# Mutating a nanobody against an HPr family phosphocarrier protein

The target is an HPr family phosphocarrier protein from Oceanobacillus.

Target sequence: MDKIGSYKIKLNDNMHMKEVLKLHQIASNCSSNIYLYREQMIADTKNLPKLLSFFLTTSADQTFSMIIDGENAEKDHKEITSFLERDTINVLYEADYHINEDESIVI

Starting nanobody, numbered sequentially along the chain: EVQLLESGGGLVQPGGSLRLSCAASGFTFSGFAMSWVRQAPGKGPEWVSGISGADGSTYYADSVQGRFTISRDNSKNTLYLQMNSLRAEDTAVYYCARTLFLRSRFIYVKDDGLSRGQGTLVTVSS

In silico complex, binder last:
Amino acid sequence: MDKIGSYKIKLNDNMHMKEVLKLHQIASNCSSNIYLYREQMIADTKNLPKLLSFFLTTSADQTFSMIIDGENAEKDHKEITSFLERDTINVLYEADYHINEDESIVI
Amino acid sequence: EVQLLESGGGLVQPGGSLRLSCAASGFTFSGFAMSWVRQAPGKGPEWVSGISGADGSTYYADSVQGRFTISRDNSKNTLYLQMNSLRAEDTAVYYCARTLFLRSRFIYVKDDGLSRGQGTLVTVSS
């Protein structure tokens, strides 16, 4: 049984390099796969060049989704939610989906 | 601006065939996994089939496996769905959609209205 978490995010200001590096560090230490998604771009947060490109091309007036795919260990969940509490980040919605392994889903 | 335009729907008898097309523009088509999503009258949207952007691997819902074939032509920015052995339960509006492809599954985020077209109606009726 798999879980997909979804956060809809609007940036209050541009992400600074140190914030992007911190997100990459969190993602690299998580068992879950964390992806950022908007109309023009998808970025795997474990891929630092893609993550940098995502934030360099995302303006403060745009929204995007963070998709968390896989098991959410309590530690990993706490680190992700703590990161999302930054002043630069405004979480507009969140939702969780419970799915069978390899099931495709509309969210 | 992202645009997806579906075509090829129509009225067909059970057991018949149709080929749907989706013309894409406004994004790097080859860089995205693509899906067909259908919505029957009075029902929620259902993922039908997907094709990855990386290696072109194809995937199908159990309900259409063996009858439908998804394909893409990246040089023409076009997605296709060949539908054979059509059944009444295949009646729906079919939408072409950009999707995420993660761990052998497709995720369609429906709140992005520009990530799908207007749809093309397929009616399977005797």

All structures and binding outcomes here are computed predictions, and none has been measured.

## Round 1: R105K and I107H

Problem: The starting binder has no reliable pose, so its CDR3 residues Arg105 and Ile107 have no assignable contacts. What happens when they become lysine and histidine?

Solution: The prediction is essentially unchanged, and the start remains the incumbent. The variant does settle into a pose. Lys105 hydrogen-bonds to the backbone of target Glu101, while His107 lies against target Ile99, Ile105 and Ile107 and bonds to the Ile105 backbone. These contacts bring no clear advantage.

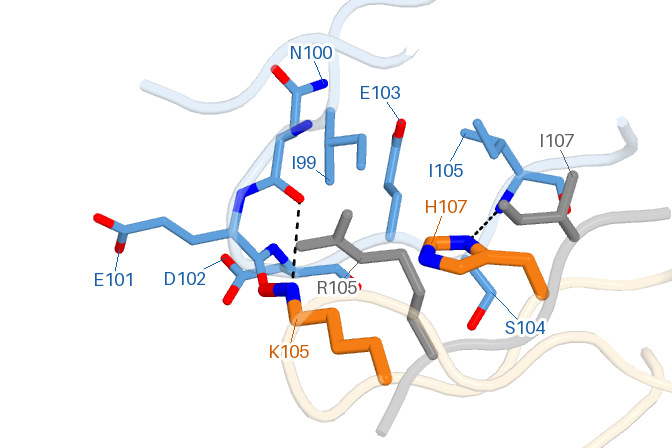
R105K and I107H beside target residues Ile99 to Ile105, with old side chains gray, new ones orange and the target's residues blue. Dashes in these pictures mark polar contacts in a single prediction; the description keeps to bonds found in a majority of the models.

## Round 2: D111M

Problem: Binder Asp111, also in CDR3, has no defined partner. How does a flexible, nonpolar methionine compare?

Solution: It gives a predicted loss. Neither design docks convincingly, so no contact explains the difference.

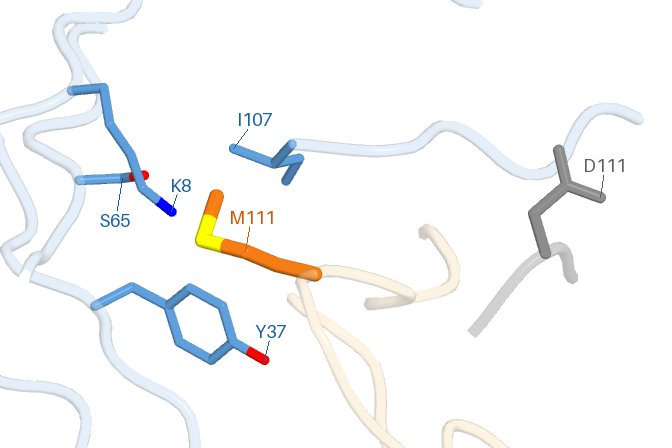
D111M near target Lys8, Tyr37, Ser65 and Ile107, with the old binder overlaid on the new pose.

## Round 3: L102D and S115V

Problem: The contacts of CDR3 residues Leu102 and Ser115 are likewise unknown. What if the first turns acidic and the second hydrophobic?

Solution: The pair is a predicted loss, and the pose stays uncertain. Either mutation could be responsible.

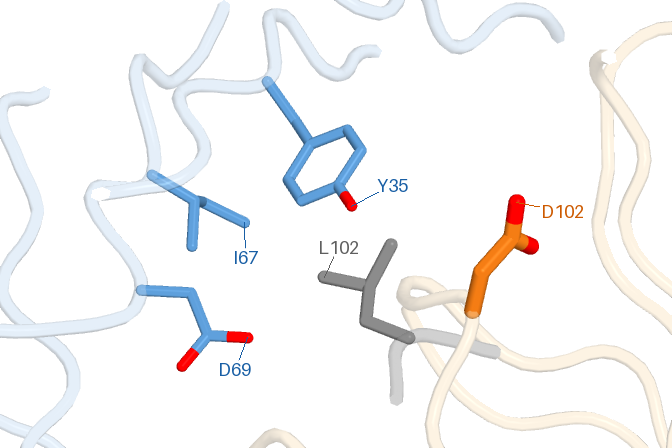
L102D with target Tyr35, Ile67 and Asp69.

## Round 4: R105N

Problem: Can a short, neutral asparagine stand in for binder Arg105, whose partners are undefined?

Solution: A predicted loss follows, again without a dependable pose. Since lysine is tolerated alongside I107H, length or positive charge may matter here.

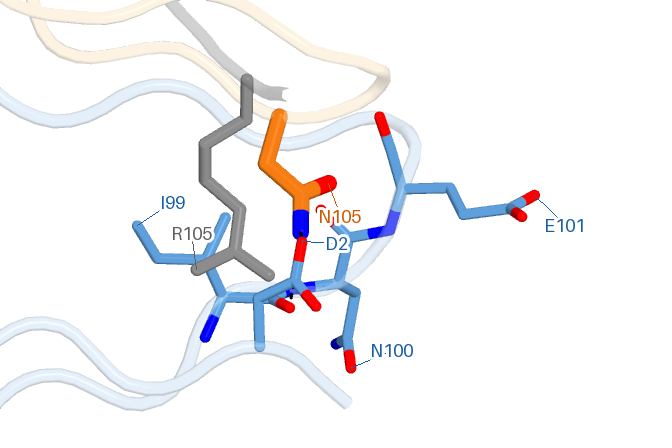
R105N near target Asp2, Ile99, Asn100 and Glu101, with the old binder overlaid on the new pose.

## Round 5: Y108E

Problem: Tyr108 in CDR3 has no established contacts. What does trading its aromatic ring for a carboxylate do?

Solution: The trade brings a predicted loss. The variant cannot be placed reliably, which leaves the cause open.

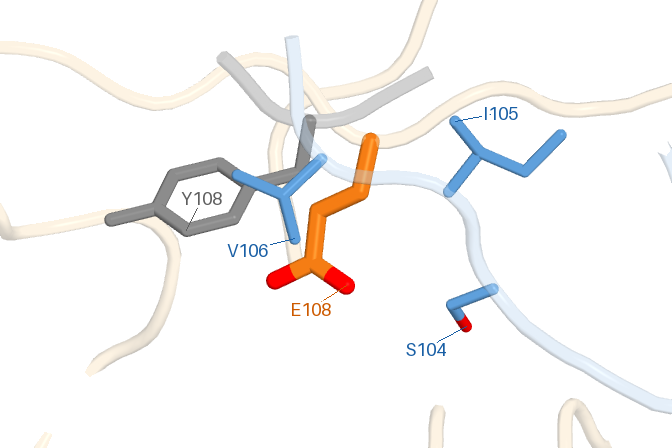
Y108E beside target Ser104, Ile105 and Val106.

## Round 6: L102E and I107G

Problem: Binder Leu102 and Ile107 are hydrophobic loop residues with no assigned partners. How do glutamate and glycine fare in their places?

Solution: Together they produce a predicted loss, with no settled pose. Both variants with an acid at 102 fall behind, but each carries a second mutation, so the blame cannot be assigned.

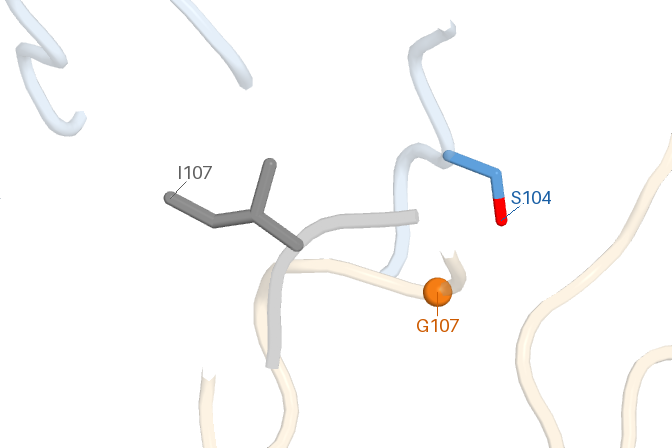
I107G near target Ser104, with the old binder overlaid on the new pose.

## Round 7: K110V

Problem: Lys110 in CDR3 is long, charged and without a known contact. What happens with a compact valine?

Solution: This is a predicted gain, and the variant becomes the incumbent. It has a defined pose in which Val110 forms a backbone-to-backbone hydrogen bond with target Ile107, a strand residue. Valine favors extended backbones, which may help this version of the loop pair with that strand.

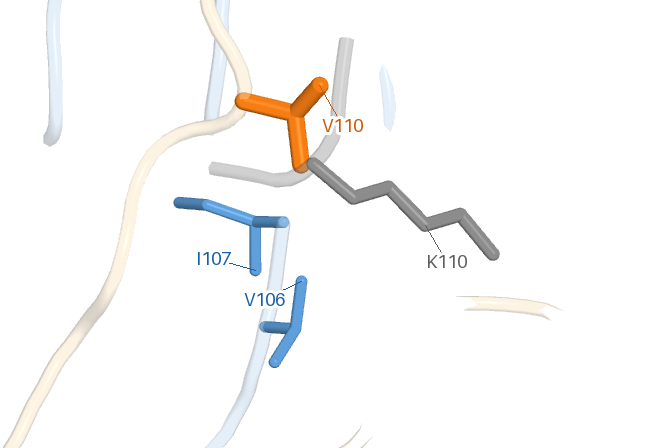
K110V with target Val106 and Ile107.

## Round 8: L114V

Problem: Leu114, late in CDR3, rests against target Glu39. Does shortening it to valine matter?

Solution: Predicted binding holds about level, so the incumbent keeps leucine. Valine also reaches target Glu39, suggesting that leucine's extra carbon contributes little.

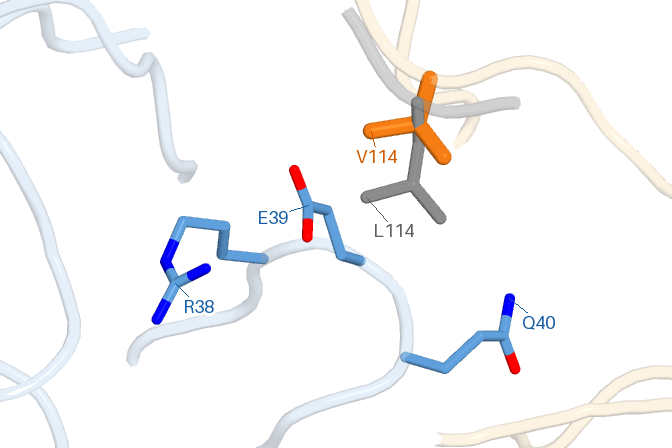
L114V beside target Arg38, Glu39 and Gln40.

## Round 9: F32M, R98T and V110K

Problem: Phe32 in CDR1 makes no consistent contact. Arg98, at the base of CDR3, hydrogen-bonds with target Tyr37 and Gln40 and leans on the latter, while binder Val110 pairs with the backbone of target Ile107. What comes of methionine, threonine and a return to lysine?

Solution: The result is a large predicted gain, and all three mutations enter the incumbent. Met32 and Thr98 both nestle against target Gln40, and Thr98 hydrogen-bonds to it. Lys110 keeps the backbone bond and adds contact with target Val106. Binder Asp112 picks up target Arg38 and the Glu39 backbone, although binder Leu102 and Ile107 lose touch with target Asp69 and Ile105, respectively.

A small threonine and a pliable methionine may fit around target Gln40 better than the bulkier originals, but no single mutation can take the credit.

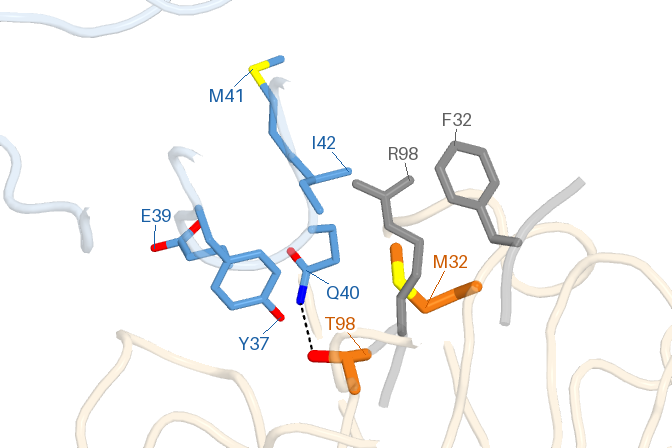
R98T and F32M with target Tyr37, Glu39, Gln40, Met41 and Ile42.

## Round 10: T99M

Problem: Thr99 in CDR3 only grazes target Tyr37. What does a longer methionine do there?

Solution: It causes a large predicted loss, and the binder no longer has a credible pose. Perhaps methionine lacks room, or threonine supports the loop's shape.

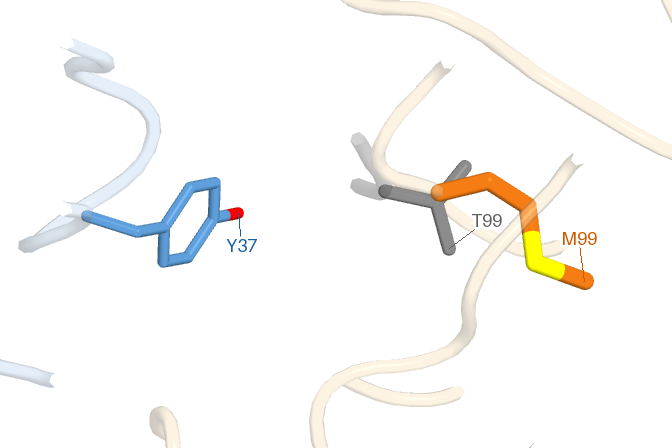
T99M beside target Tyr37.

## Round 11: Y108E, V109I and K110A

Problem: Binder Tyr108 and Lys110 both touch target Val106 while their backbones pair with its strand. Between them, Val109 contacts target Tyr37 and Ile107. How does this stretch respond to glutamate at 108, isoleucine at 109 and alanine at 110?

Solution: The combination is a predicted loss. The backbone bonds survive, Ile109 also reaches target Ile67, and binder Asp111 gains a salt bridge to target Lys8 and a hydrogen bond to target Tyr93. However, Ala110 misses target Val106, and binder Asp112 loses its contacts with target Tyr37, Arg38 and Glu39. Those costs, or the missing ring at 108, may outweigh the additions.

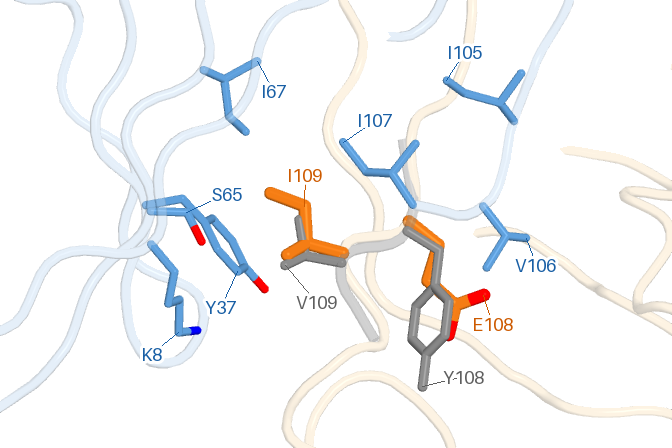
V109I and Y108E among target Lys8, Tyr37, Ile67 and Ile105 to Ile107.

## Round 12: K110L

Problem: Binder Lys110 lies against target Val106 and bonds to the backbone of target Ile107. Can leucine do the same job?

Solution: Leucine brings a large predicted loss. The backbone bond remains, but the Val106 contact goes, and binder Asp112 stops packing against target Tyr37 and Arg38. Binder Ile107 regains contact with target Ile105.

Lysine's unbranched chain may suit this arrangement of the loop. Valine outperforms it in the starting design, though, so the preference seems to depend on the rest of the binder.

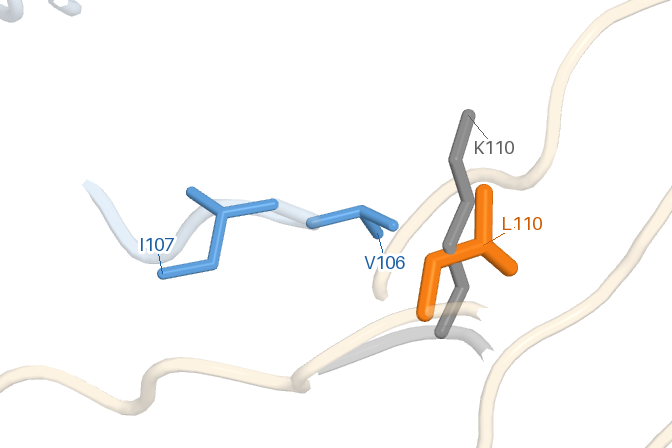
K110L with target Val106 and Ile107.

## Round 13: L114D

Problem: Binder Leu114 now just brushes target Glu39 and Gln40. What happens when it becomes aspartate?

Solution: A predicted gain makes this the new incumbent. The Asp114 backbone hydrogen-bonds to target Glu39 and Gln40, and binder Asp112 exchanges packing against target Tyr37 for Glu39. The new carboxylate sits near the like charge of Glu39, yet the backbone bonds plausibly outweigh that repulsion. Together with the neutral valine result, this suggests that hydrophobic bulk is unnecessary here.

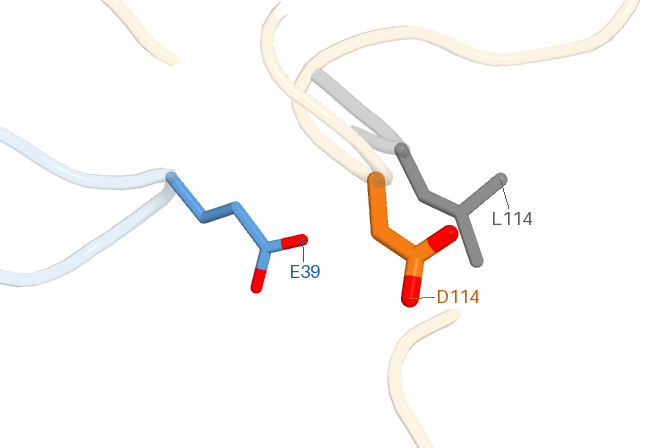
L114D beside target Glu39.

## Round 14: F101Q and S104G

Problem: In CDR3, Phe101 has no lasting target contact, and Ser104 lightly touches target Asp102. How do glutamine and glycine compare?

Solution: They deliver a predicted gain, and both are carried forward. Gln101 still has no steady partner, and Gly104 only skims target Asp102 and Ser104. Their neighbors change more: binder Leu100, Leu102 and Arg105 gain packing with target Ile67, Asp69 and Ile4, respectively, while binder Arg103 loses a salt bridge to target Asp2.

The benefit is probably indirect. Glycine's backbone freedom could let the loop settle differently, although its effect cannot be separated from that of F101Q.

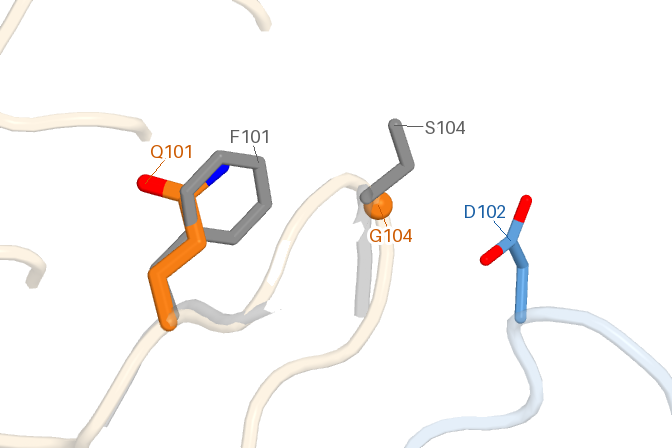
S104G and F101Q with target Asp102.

## Round 15: F106S, K110V and D112Y

Problem: The backbone of binder Phe106 bonds to target Ser104 and Ile105. Binder Lys110 engages target Val106 and Ile107, and binder Asp112 meets target Arg38 and Glu39. What follows from serine, valine and tyrosine at these positions?

Solution: The predicted loss is large, and the pose shifts. Ser106 bonds to target Asp102, Val110 pairs with target Ile105 and Ile107, and Tyr112 lands on target Val106. Binder Arg105 loses target Ile4, Ile99 and Asn100. The loop appears to slip out of register with the target strand, though which mutation drives this is unclear.

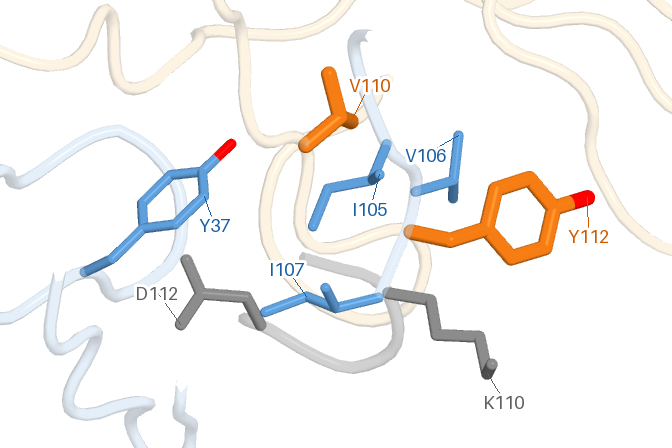
K110V and D112Y near target Tyr37 and Ile105 to Ile107, with the old binder overlaid on the new pose.

## Round 16: R103A and Y108R

Problem: Binder Arg103 forms a salt bridge with target Asp69, while binder Tyr108 covers target Val106 and pairs with its strand. What if 103 gives up an arginine and 108 acquires one?

Solution: No trustworthy pose survives this large predicted loss. Alanine cannot form the salt bridge, and arginine would bring charge to a hydrophobic strand. Either change could contribute.

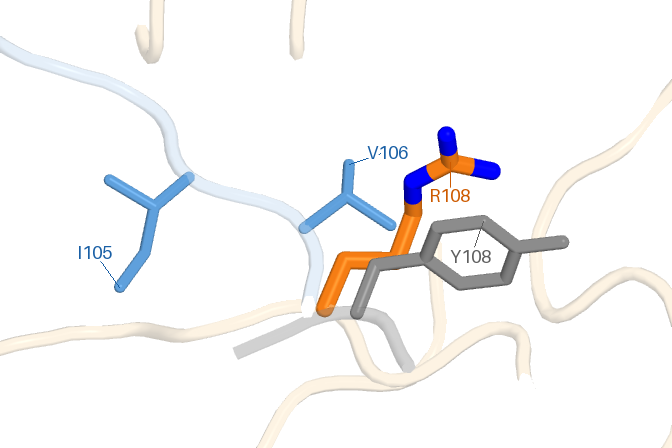
Y108R beside target Ile105 and Val106.

## Round 17: D111L

Problem: Binder Asp111 hydrogen-bonds to target Lys8 through its backbone. How does a leucine side chain fare?

Solution: The swap yields a large predicted loss. Leu111 lacks that bond and makes only glancing contact with target Glu39. Binder Thr98, Arg105 and Ile107 lose contacts with target Glu39, Ile4 and Ile67, respectively, though binder Leu100 gains target Tyr35. Methionine also loses here, so a small acidic residue may help position the loop near the target's lysine.

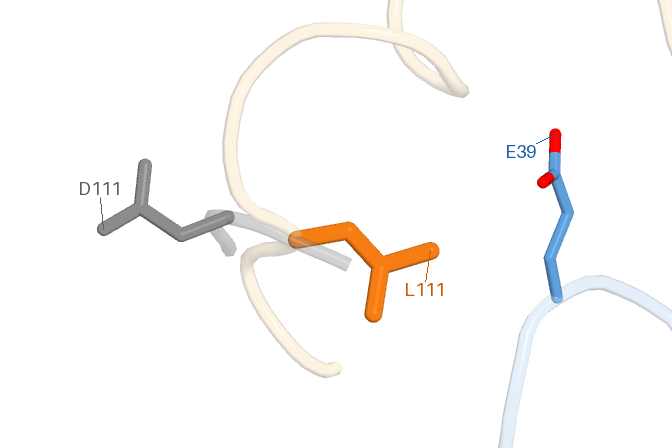
D111L with target Glu39.

## Round 18: Y108E

Problem: In the incumbent, Tyr108 rests on target Val106 and shares backbone bonds with target Ile105 and Ile107. What does glutamate alone do in this setting?

Solution: It produces a large predicted loss. Glu108 keeps those local contacts, but the binder shifts. Its framework Pro45 leaves target Val106, and its Thr98 loses bonds to target Tyr37 and Glu39. Framework Trp47 gains a backbone bond to target Asp102, while framework Asp62 comes close to that same acid.

Every variant that replaces Tyr108 loses, which suggests that the ring helps orient the binder over the hydrophobic strand.

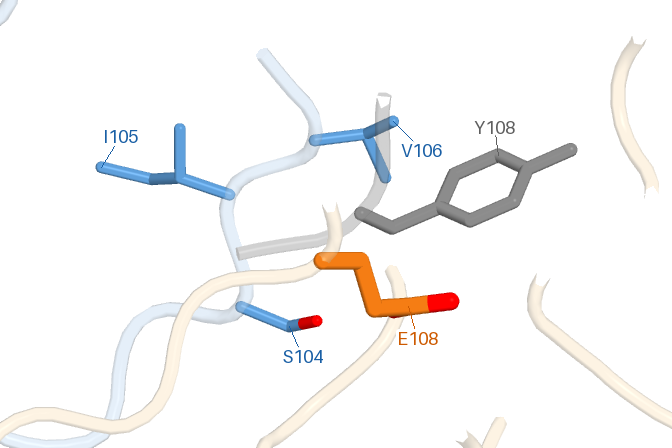
Y108E with target Ser104, Ile105 and Val106.

## The best design: F32M, R98T, F101Q, S104G and L114D

The incumbent from round 14 is the overall best, with a confidently modelled interface and a large predicted gain over the start.

Final sequence: EVQLLESGGGLVQPGGSLRLSCAASGFTFSGMAMSWVRQAPGKGPEWVSGISGADGSTYYADSVQGRFTISRDNSKNTLYLQMNSLRAEDTAVYYCATTLQLRGRFIYVKDDGDSRGQGTLVTVSS

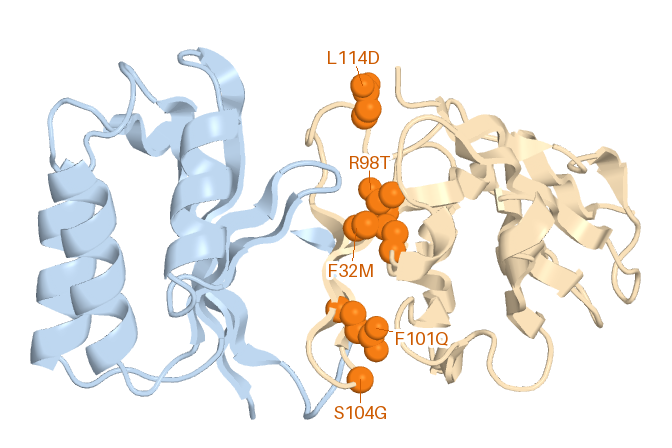
The whole final complex, with the target pale blue, the binder pale orange and side chains that differ from the start as orange spheres.

## What this target wants from a binder

The predictions favor a CDR3 that pairs with target Ile105 to Ile107 through the backbones of binder positions 106, 108 and 110. Tyrosine at 108 and, in the final setting, lysine at 110 join framework Pro45 around target Val106. Hydrophobic side chains at binder 100, 107 and 109 cover a patch that includes target Tyr37, Ile67 and Ile107. Arginines at binder 103 and 105 meet target Asp69 and Asp2.

Around target Glu39 and Gln40, the favored combination is binder Met32 and Thr98 with aspartates at 112 and 114. Residues with little direct contact also seem to matter: the predictions prefer threonine at binder 99, aspartate at 111, and glutamine at 101 together with glycine at 104.

They disfavor charge at binder 108, methionine at 99, leucine at 110 and large hydrophobic side chains at 111. Keeping the strand's hydrogen bonds is not enough, since several variants retain them and still lose predicted binding as contacts elsewhere come apart.